The surface this minibinder covers on its target, a bacterial glutaredoxin, is assembled from loops, a short stretch of strand and neighbouring helices. It combines exposed hydrophobic side chains with several acidic ones. All structures and binding effects described here are computational predictions, with no experimental measurement behind them.

The target sequence is: MAPRAESAGSATRPGPDSNPIREAIEQVISENRVILFMKGTPEAPACGFSARTVAALQALEVPFAAVDVLPDARIRAELSLISEWPTIPQLFVGGQLIGGCDIVCEMYESGELEQALR

The 77-residue starting binder is: SEEEEAEAEAEARARRPEIERALASVLSPRERERFERQFRRAVLARYRRNAGLSPAGRRRSLERFERLAIREVLSAQ

This is the structural model for those sequences.
């Protein structure tokens, strides 16, 4: 009985470590305590949901990194898989998804956002 | 505490059928499974942040969070 060919195309083995977009997203989430994935930039938000989320963060004067998902649709697609959350914007703090626009704005009004960002 | 985490998990599980019905028109079955896993994690995190509230206050906070999370998904499309 012949074994299945084990053949050592090892340098090209398909696997999860071949997704550079996902790796880049995971890296920026880990490198930045507060990071917002949004449509547009904090200086020029491209949708009302992103604008409201930025405004809440700016009102607290907490530094945050921002990633515009519009220039490369793969960013939003991979982020949705990583975060398991289907909408933009998405706020991460300490590597954990906090929520999108409605959740962040509610947390801002209640004072919970300031507590989570400390 | 482990008791508070079990309570939060039970609450998230009890709300799953309504979440599934609300989002079936906008998320595929696989997308709903992913959303529900993240929703459960978010419920736990919120429960821990609200540990200073009464049990009724924690429940009200989770109910509001559920409504906001569902609305957020529905309004995105």
């Amino acid at each position: 009985m012949a074994p299945r060919a084990e053949s050592a195309g090892s340098a090209t083995r398909p696997g999860p470590d071949s997704n550079p977009i996902r790796e880049a997203i995971e890296q920026v989430i880990s490198e930045n305590r507060v990071i917002l994935f949004m449509k547009g930039t904090p200086e020029a938000p491209a949708c009302g949901f992103s604008a409201r989320t930025v405004a809440a963060l700016q009102a607290l004067e907490v530094p945050f990194a921002a990633v515009d998902v519009l220039p490369d649709a793969r960013i939003r697609a991979e982020l949705s898989l990583i975060s398991e959350w289907p909408t933009i914007p998405q706020l991460f703090v300490g590597g954990q998804l906090i929520g999108g626009c409605d959740i962040v704005c509610e947390m801002y009004e209640s004072g919970e956002l300031e507590q989570a960002l400390r | 505490s482990e008791e508070e985490e079990a309570e939060a998990e039970a609450e998230a599980r009890a709300r799953r059928p309504e979440i599934e019905r609300a989002l079936a028109s906008v998320l595929s079955p696989r997308e709903r499974e992913r959303f529900e896993r993240q929703f459960r994690r978010a419920v736990l995190a919120r429960y821990r942040r609200n540990a200073g509230l009464s049990p009724a206050g924690r429940r009200r906070s989770l109910e509001r969070f559920e409504r906001l999370a569902i609305r957020e998904v529905l309004s995105a499309q």

The binder meets the target mainly through its second and third helices. The second runs past the target's Glu84, Trp85 and Pro86, while the third lies along the target's Gly100 to Glu106. Each candidate makes one or two replacements in the running best, which at first is the starting binder, and is compared with it.

The first candidate changes glutamine 38 to glutamate, and it seems from the prediction to bind less strongly than the running best. Gln38, in the binder's second helix, lies against the target's Glu84, Trp85 and Leu97. The variant yields no reliable pose, so its contacts cannot be read. Glutamate has nearly the same shape as glutamine, which points to its negative charge, brought close to Glu84, as the likely problem.

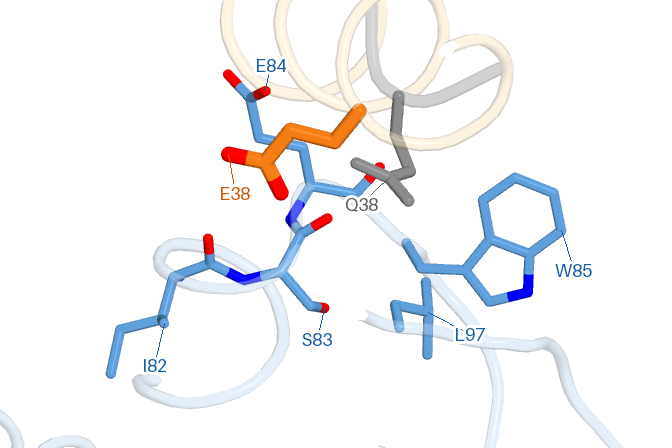
Glutamine 38 to glutamate, laid onto the earlier pose near Glu84, Trp85 and Leu97, with the old side chain gray, the new one orange and target residues blue. Throughout, dashed lines are the polar contacts of just the one model drawn; some don't hold up in repeat predictions, and the text doesn't count them.

Changing arginine 34 to tyrosine probably impairs binding, according to the computation. Arg34, a helical turn earlier, rests against the target's Leu81 and Glu84, and with tyrosine the binder cannot be placed with confidence. A flexible, positive side chain may suit this acidic edge better than a rigid ring. The starting binder remains the running best.

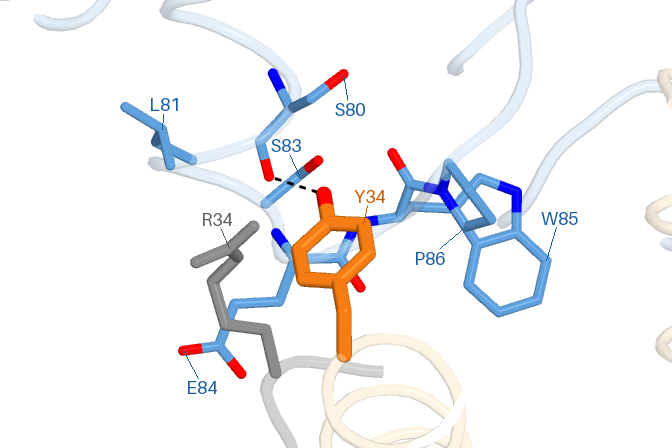
Arginine 34 to tyrosine, with the target's Leu81, Glu84, Trp85 and Pro86.

For this binder, changing alanine 42 to methionine is predicted to help binding greatly. Ala42, also in the second helix, makes no steady contact with the target, whereas methionine reaches the target's Trp85. The binder's Gln38 also gains a hydrogen bond to the backbone of Ser83. A long, flexible, nonpolar side chain can adapt to the face of an indole ring, and here it plausibly fills space that alanine leaves empty. This candidate becomes the running best.

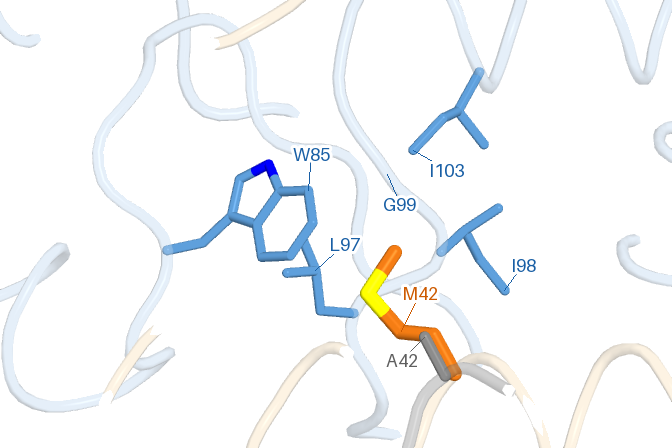
Alanine 42 to methionine, with the target's Trp85, Leu97 and Ile103.

With glutamate 72 changed to serine, the modelled interaction with the target is severely weakened. From the third helix, Glu72 hydrogen bonds to the target's Trp85 and to the backbone of Gly100, Cys101, Asp102 and Ile103. Serine only brushes Thr87 and Asp102. Backbone NH groups at the start of a helix, as in this part of the target, make a favorable site for a carboxylate, and serine presumably has neither the reach nor the charge to use it.

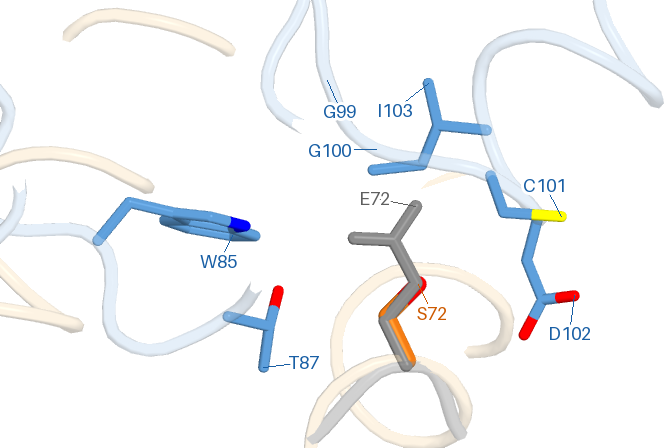
Glutamate 72 to serine, with the target's Trp85, Thr87 and Gly100 to Ile103.

The next candidate pairs arginine 49 to asparagine with phenylalanine 65 to alanine, and it loses heavily to the running best on predicted affinity. The binder's Arg49, in the second helix, touches the target's Ala116, and Phe65, in the third, leans on Ile103. Neither shorter side chain keeps a steady contact. Elsewhere the binder's Phe39 meets Trp85 and its Glu72 bonds to Thr87, but Arg34, Arg37 and Gln38 lose contacts with Leu81, Glu84 and Ser83, respectively. Uncovering Ile103 is a plausible cost, although the two replacements cannot be judged separately.

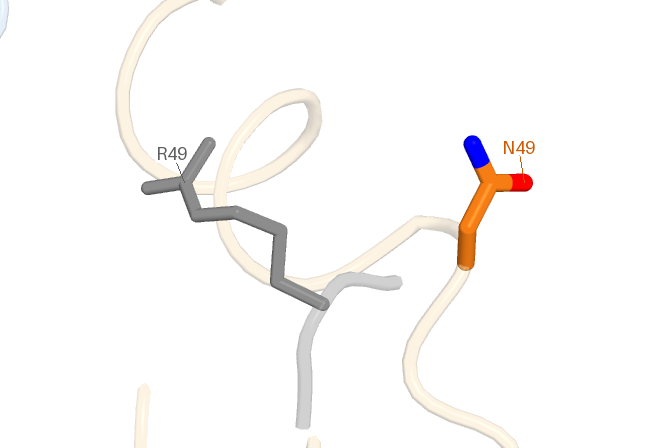
Arginine 49 to asparagine, with the old binder laid onto the new pose and no target residue close enough to draw.

Changing phenylalanine 65 to proline gives a variant that looks, in the model, like a far worse binder than the running best. No trustworthy complex emerges. Proline removes the ring that covers the target's Ile103, and it also lacks the backbone NH needed for helical hydrogen bonding, so it may distort the third helix as well.

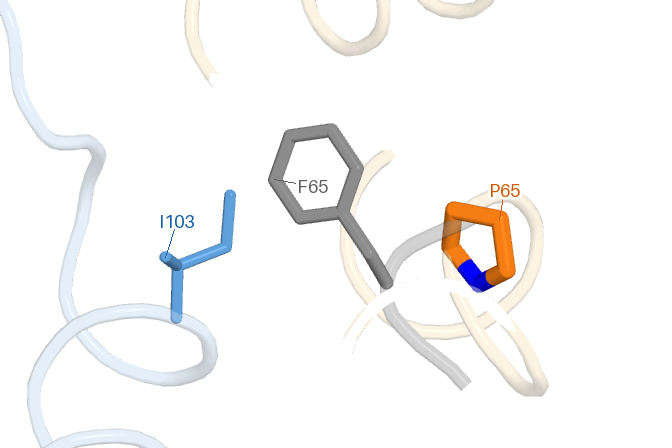
Phenylalanine 65 to proline, with the target's Ile103.

With methionine 42 changed to lysine, the binder is expected to hold the target less strongly than the running best. Lysine gives up the contact with the target's Trp85, lying instead against Leu97 and hydrogen bonding to its backbone. The binder's Glu72 also loses its bond to the backbone of Asp102. Read alongside the original alanine, this suggests that position 42 needs both length and a nonpolar end, and that a new hydrogen bond does not repay the loss of tryptophan packing. Met42 stays.

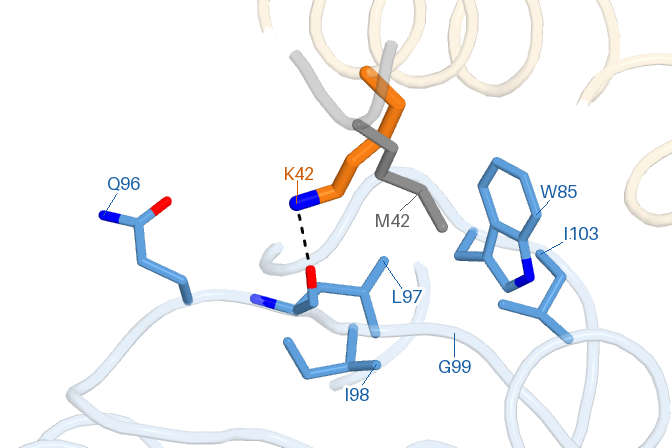
Methionine 42 to lysine, with the target's Trp85, Leu97 and Ile103.

Changing arginine 64 to tyrosine is predicted to impair binding sharply. Arg64, in the third helix, lies against the target's Glu106 and forms a salt bridge with it. The model cannot settle on a placement for the variant, but tyrosine has no positive charge to offer, and losing that pairing is a reasonable explanation.

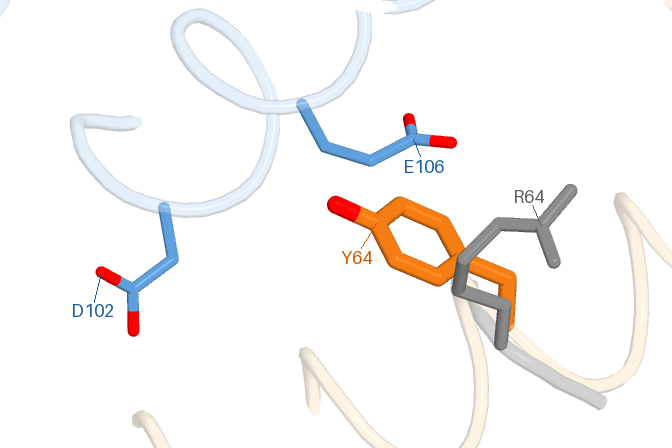
Arginine 64 to tyrosine, laid onto the earlier pose beside the target's Asp102 and Glu106.

For this binder, changing alanine 69 to glutamate greatly hinders modelled binding. The methyl group of Ala69, in the third helix, sits against the target's Trp85, and with glutamate the pose becomes uncertain. A larger, charged group would probably crowd the tryptophan and be partly buried without a partner. Unlike Ala42 in the starting binder, this alanine is already in contact and may have little room to grow.

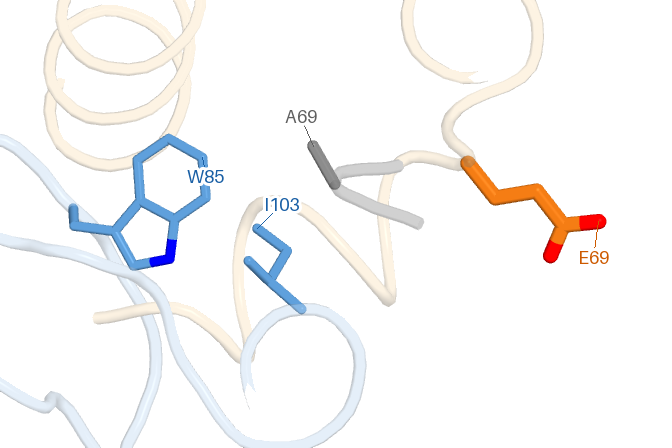
Alanine 69 to glutamate, laid onto the earlier pose beside the target's Trp85 and Ile103.

When arginine 37 to phenylalanine is combined with phenylalanine 39 to histidine, the computed interaction is much weakened. Both positions lie in the second helix, where Arg37 forms a salt bridge with the target's Glu84 and Phe39 grazes Trp85. The variant has no dependable pose. It gives up a charge pair and makes a nonpolar ring more polar, and either change could contribute.

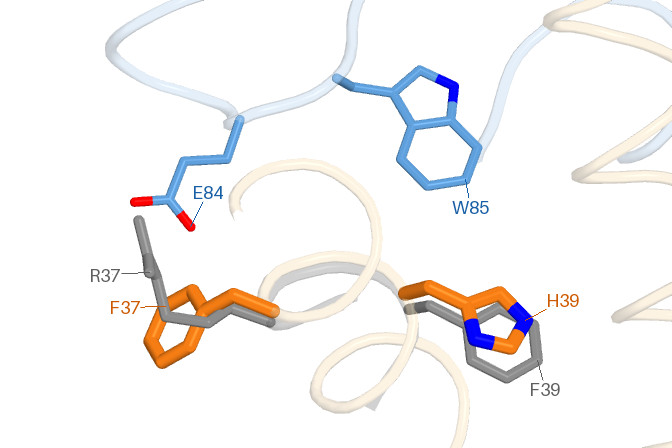
Arginine 37 to phenylalanine and phenylalanine 39 to histidine, with the target's Glu84 and Trp85.

Against the running best, changing glutamate 72 to lysine loses on predicted affinity by a wide margin. The hydrogen bonds to the target's Trp85 and backbone disappear, leaving lysine resting on Thr87. The binder's Ser61 gains a hydrogen bond to Glu112, but its Leu27 and Arg34 let go of Pro86 and Leu81. Lysine has the length serine lacks, yet it cannot accept hydrogen bonds, so the site appears to need the carboxylate itself.

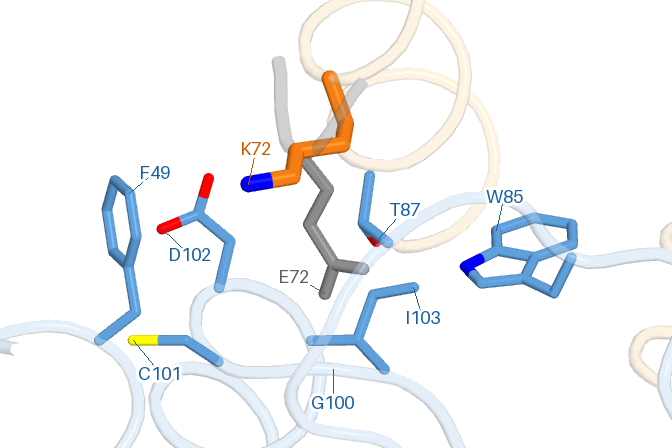
Glutamate 72 to lysine, with the target's Trp85, Thr87 and Gly100 to Ile103.

A candidate carrying leucine 27 to phenylalanine and phenylalanine 39 to valine looks computationally like a worse binder than the running best. Position 27, in a binder loop, touches the target's Pro86 with either side chain, and Val39 meets Trp85 more firmly than Phe39 does. The binder's Arg46 and Arg49 gain contacts with Glu112, and its Glu72 settles against Trp85, while Phe35 leaves Pro86 and Arg34 leaves Leu81. Those losses may outweigh the gains, but the contacts do not single out either replacement.

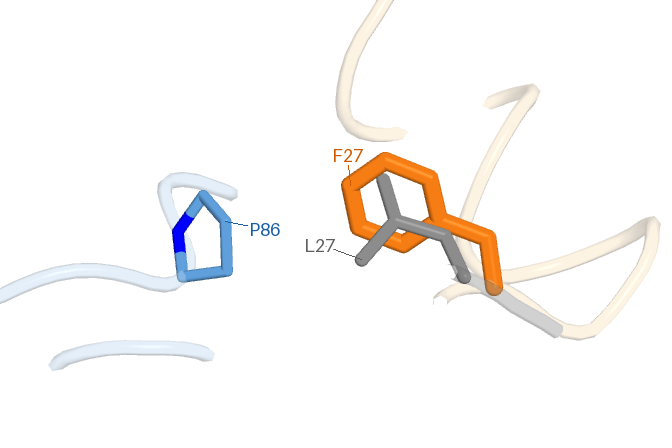
Leucine 27 to phenylalanine, with the target's Pro86.

Changing glutamate 66 to leucine gives a variant that is predicted to bind more strongly than the running best. Neither side chain at this third-helix position makes steady contact with the target, and the only interface change is that the binder's Arg34 leaves Leu81. The contacts therefore do not explain the result. Leucine might stabilize the helix, or removing a negative charge might ease the approach to an acidic surface. Leu66 joins Met42 in the running best.

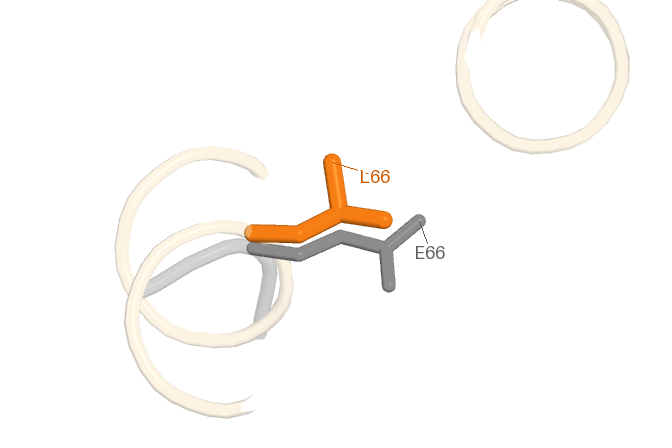
Glutamate 66 to leucine, with no target residue close enough to draw.

Changing phenylalanine 35 to glutamine together with leucine 68 to tryptophan is expected to impair binding severely. Phe35, in the second helix, covers the target's Trp85 and Pro86, while Leu68, in the third, lies against Glu106. No convincing arrangement of the two proteins is found. Glutamine could be too polar for its nonpolar neighbours and tryptophan too bulky for its space, but their effects are not separated here.

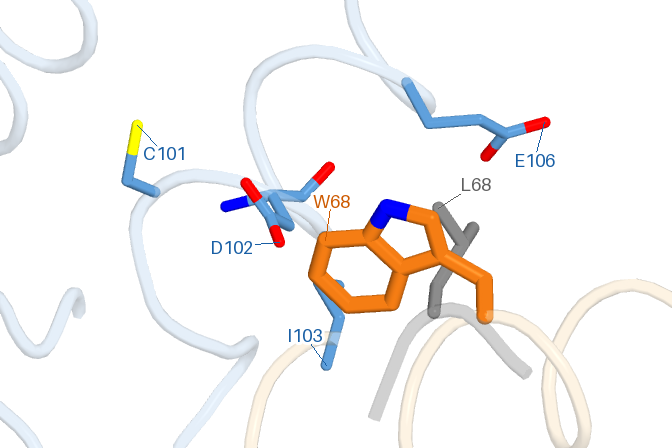
Leucine 68 to tryptophan, laid onto the earlier pose near the target's Asp102, Ile103 and Glu106.

For this binder, glutamate 36 to phenylalanine combined with phenylalanine 65 to leucine helps predicted binding. Position 36, in the second helix, has no steady target contact before or after, and Leu65 keeps the contact with the target's Ile103. The binder's Met42 now reaches Ile103 too, and its Arg71 lies closer against Asp102, although a backbone hydrogen bond between Glu72 and Asp102 is lost. Taken with the alanine and proline candidates, this suggests that position 65 needs a sizeable, helix-compatible hydrophobic residue, which need not be aromatic. Neither replacement can claim the gain alone, and both are carried forward.

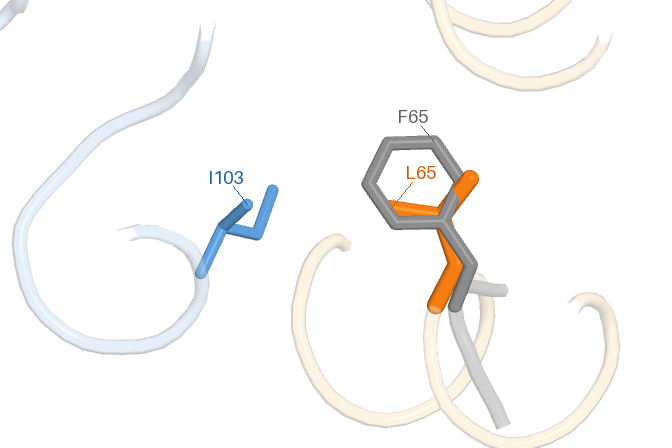
Phenylalanine 65 to leucine, with the target's Ile103.

With asparagine 50 changed to glutamine, the modelled interaction is preserved at about the same strength. Asn50, in the second helix, only skims the target's Glu112, whereas the longer glutamine lies against it and forms a hydrogen bond. The binder's Arg64 draws closer to Glu106, and the backbone bond between Glu72 and Asp102 returns. A hydrogen bond at the rim may be worth little because water supplies similar ones. The running best is unchanged.

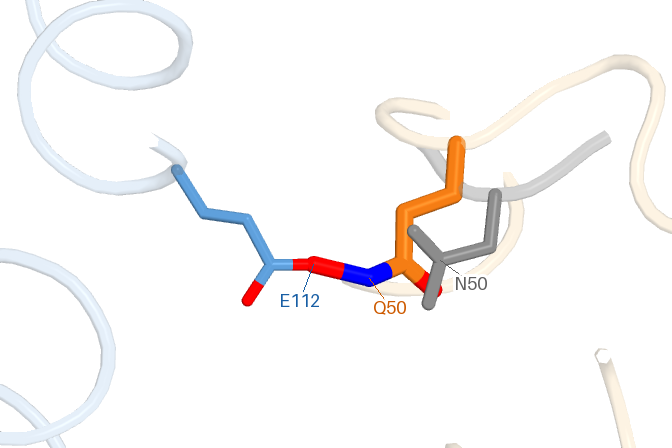
Asparagine 50 to glutamine, with the target's Glu112.

Changing leucine 44 to valine ties with the running best on predicted affinity. Neither residue at this second-helix position steadily touches the target, and the binder's Ser75 loses its contact with the target's Phe49 at no evident cost. This modest change outside the interface seems to be tolerated, but it is not kept.

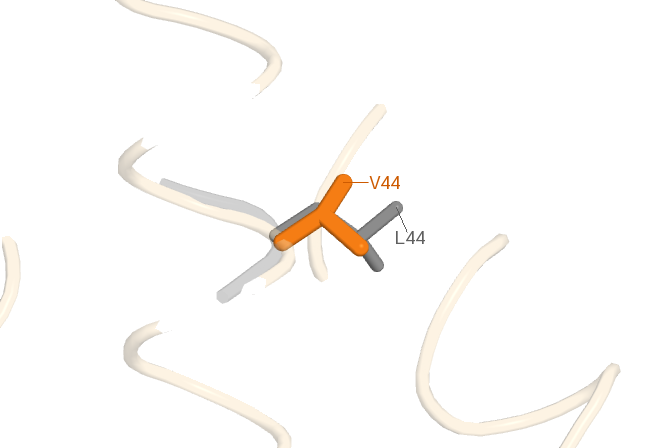
Leucine 44 to valine, with no target residue close enough to draw.

The variant combining arginine 71 to threonine with glutamate 72 to arginine looks, by prediction, like a much worse binder than the running best. Thr71 drops the salt bridge that Arg71 makes with the target's Asp102. Arg72 forms its own bridge to Asp102 and touches the target's Phe49 and Thr87, but it abandons the glutamate's hydrogen bonds and comes close to the target's like-charged Arg52. The binder's Leu27 and Ser75 also lose their contacts. The serine and lysine candidates suggest that losing Glu72 could account for this alone, though Thr71 may add to it.

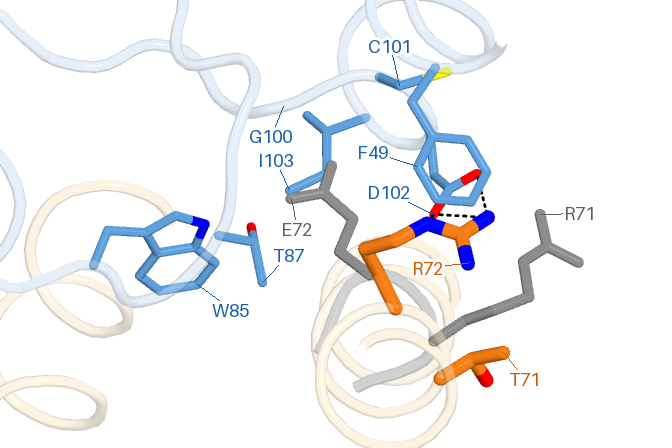
Arginine 71 to threonine and glutamate 72 to arginine, with the target's Phe49, Trp85, Thr87 and Gly100 to Ile103.

The best design overall carries glutamate 36 to phenylalanine, alanine 42 to methionine, phenylalanine 65 to leucine and glutamate 66 to leucine. It is predicted to bind far better than the starting binder, with a confidently modelled interface.

Its sequence is: SEEEEAEAEAEARARRPEIERALASVLSPRERERFFRQFRRMVLARYRRNAGLSPAGRRRSLERLLRLAIREVLSAQ

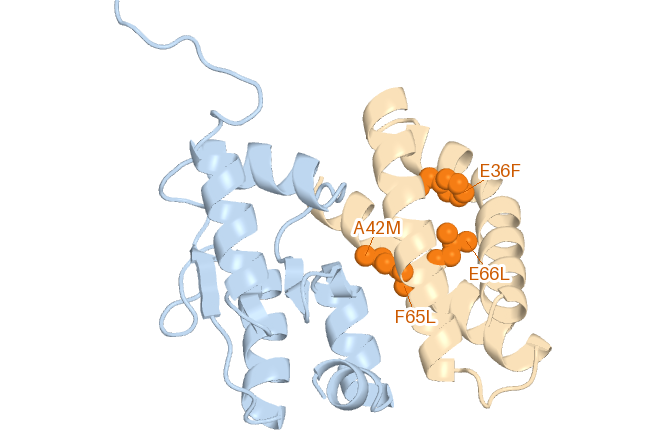
The final complex, with the target pale blue, the binder pale orange and the side chains that differ from the start as orange spheres.

For this target, the predictions favor nonpolar cover over Trp85, Pro86, Leu97 and Ile103. On the binder, that means a long hydrophobic side chain such as methionine at 42, leucine or phenylalanine at 65 and a small alanine at 69, supported by Leu27, Phe35 and Leu68, which are changed only in pairs. Among the polar contacts, the clearest preference is for glutamate at 72, bonding to the target's Trp85 and the backbone from Gly100 to Ile103, with neutral glutamine preferred at 38.

Around this core, the predictions favor binder arginines facing the target's acids: 34, 37 and 41 at Glu84, 71 at Asp102, and 46, 49 and 64 at Glu106 and Glu112. Only Arg34 and Arg64 are tested singly. The best design also has hydrophobic residues in place of glutamates at the noncontacting positions 36 and 66, for reasons the interface does not reveal. The changes to avoid are a charge at 38, 42 or 69, proline in the third helix, aromatic rings in place of the contacting arginines, and any trade of Glu72 for a short or positive side chain.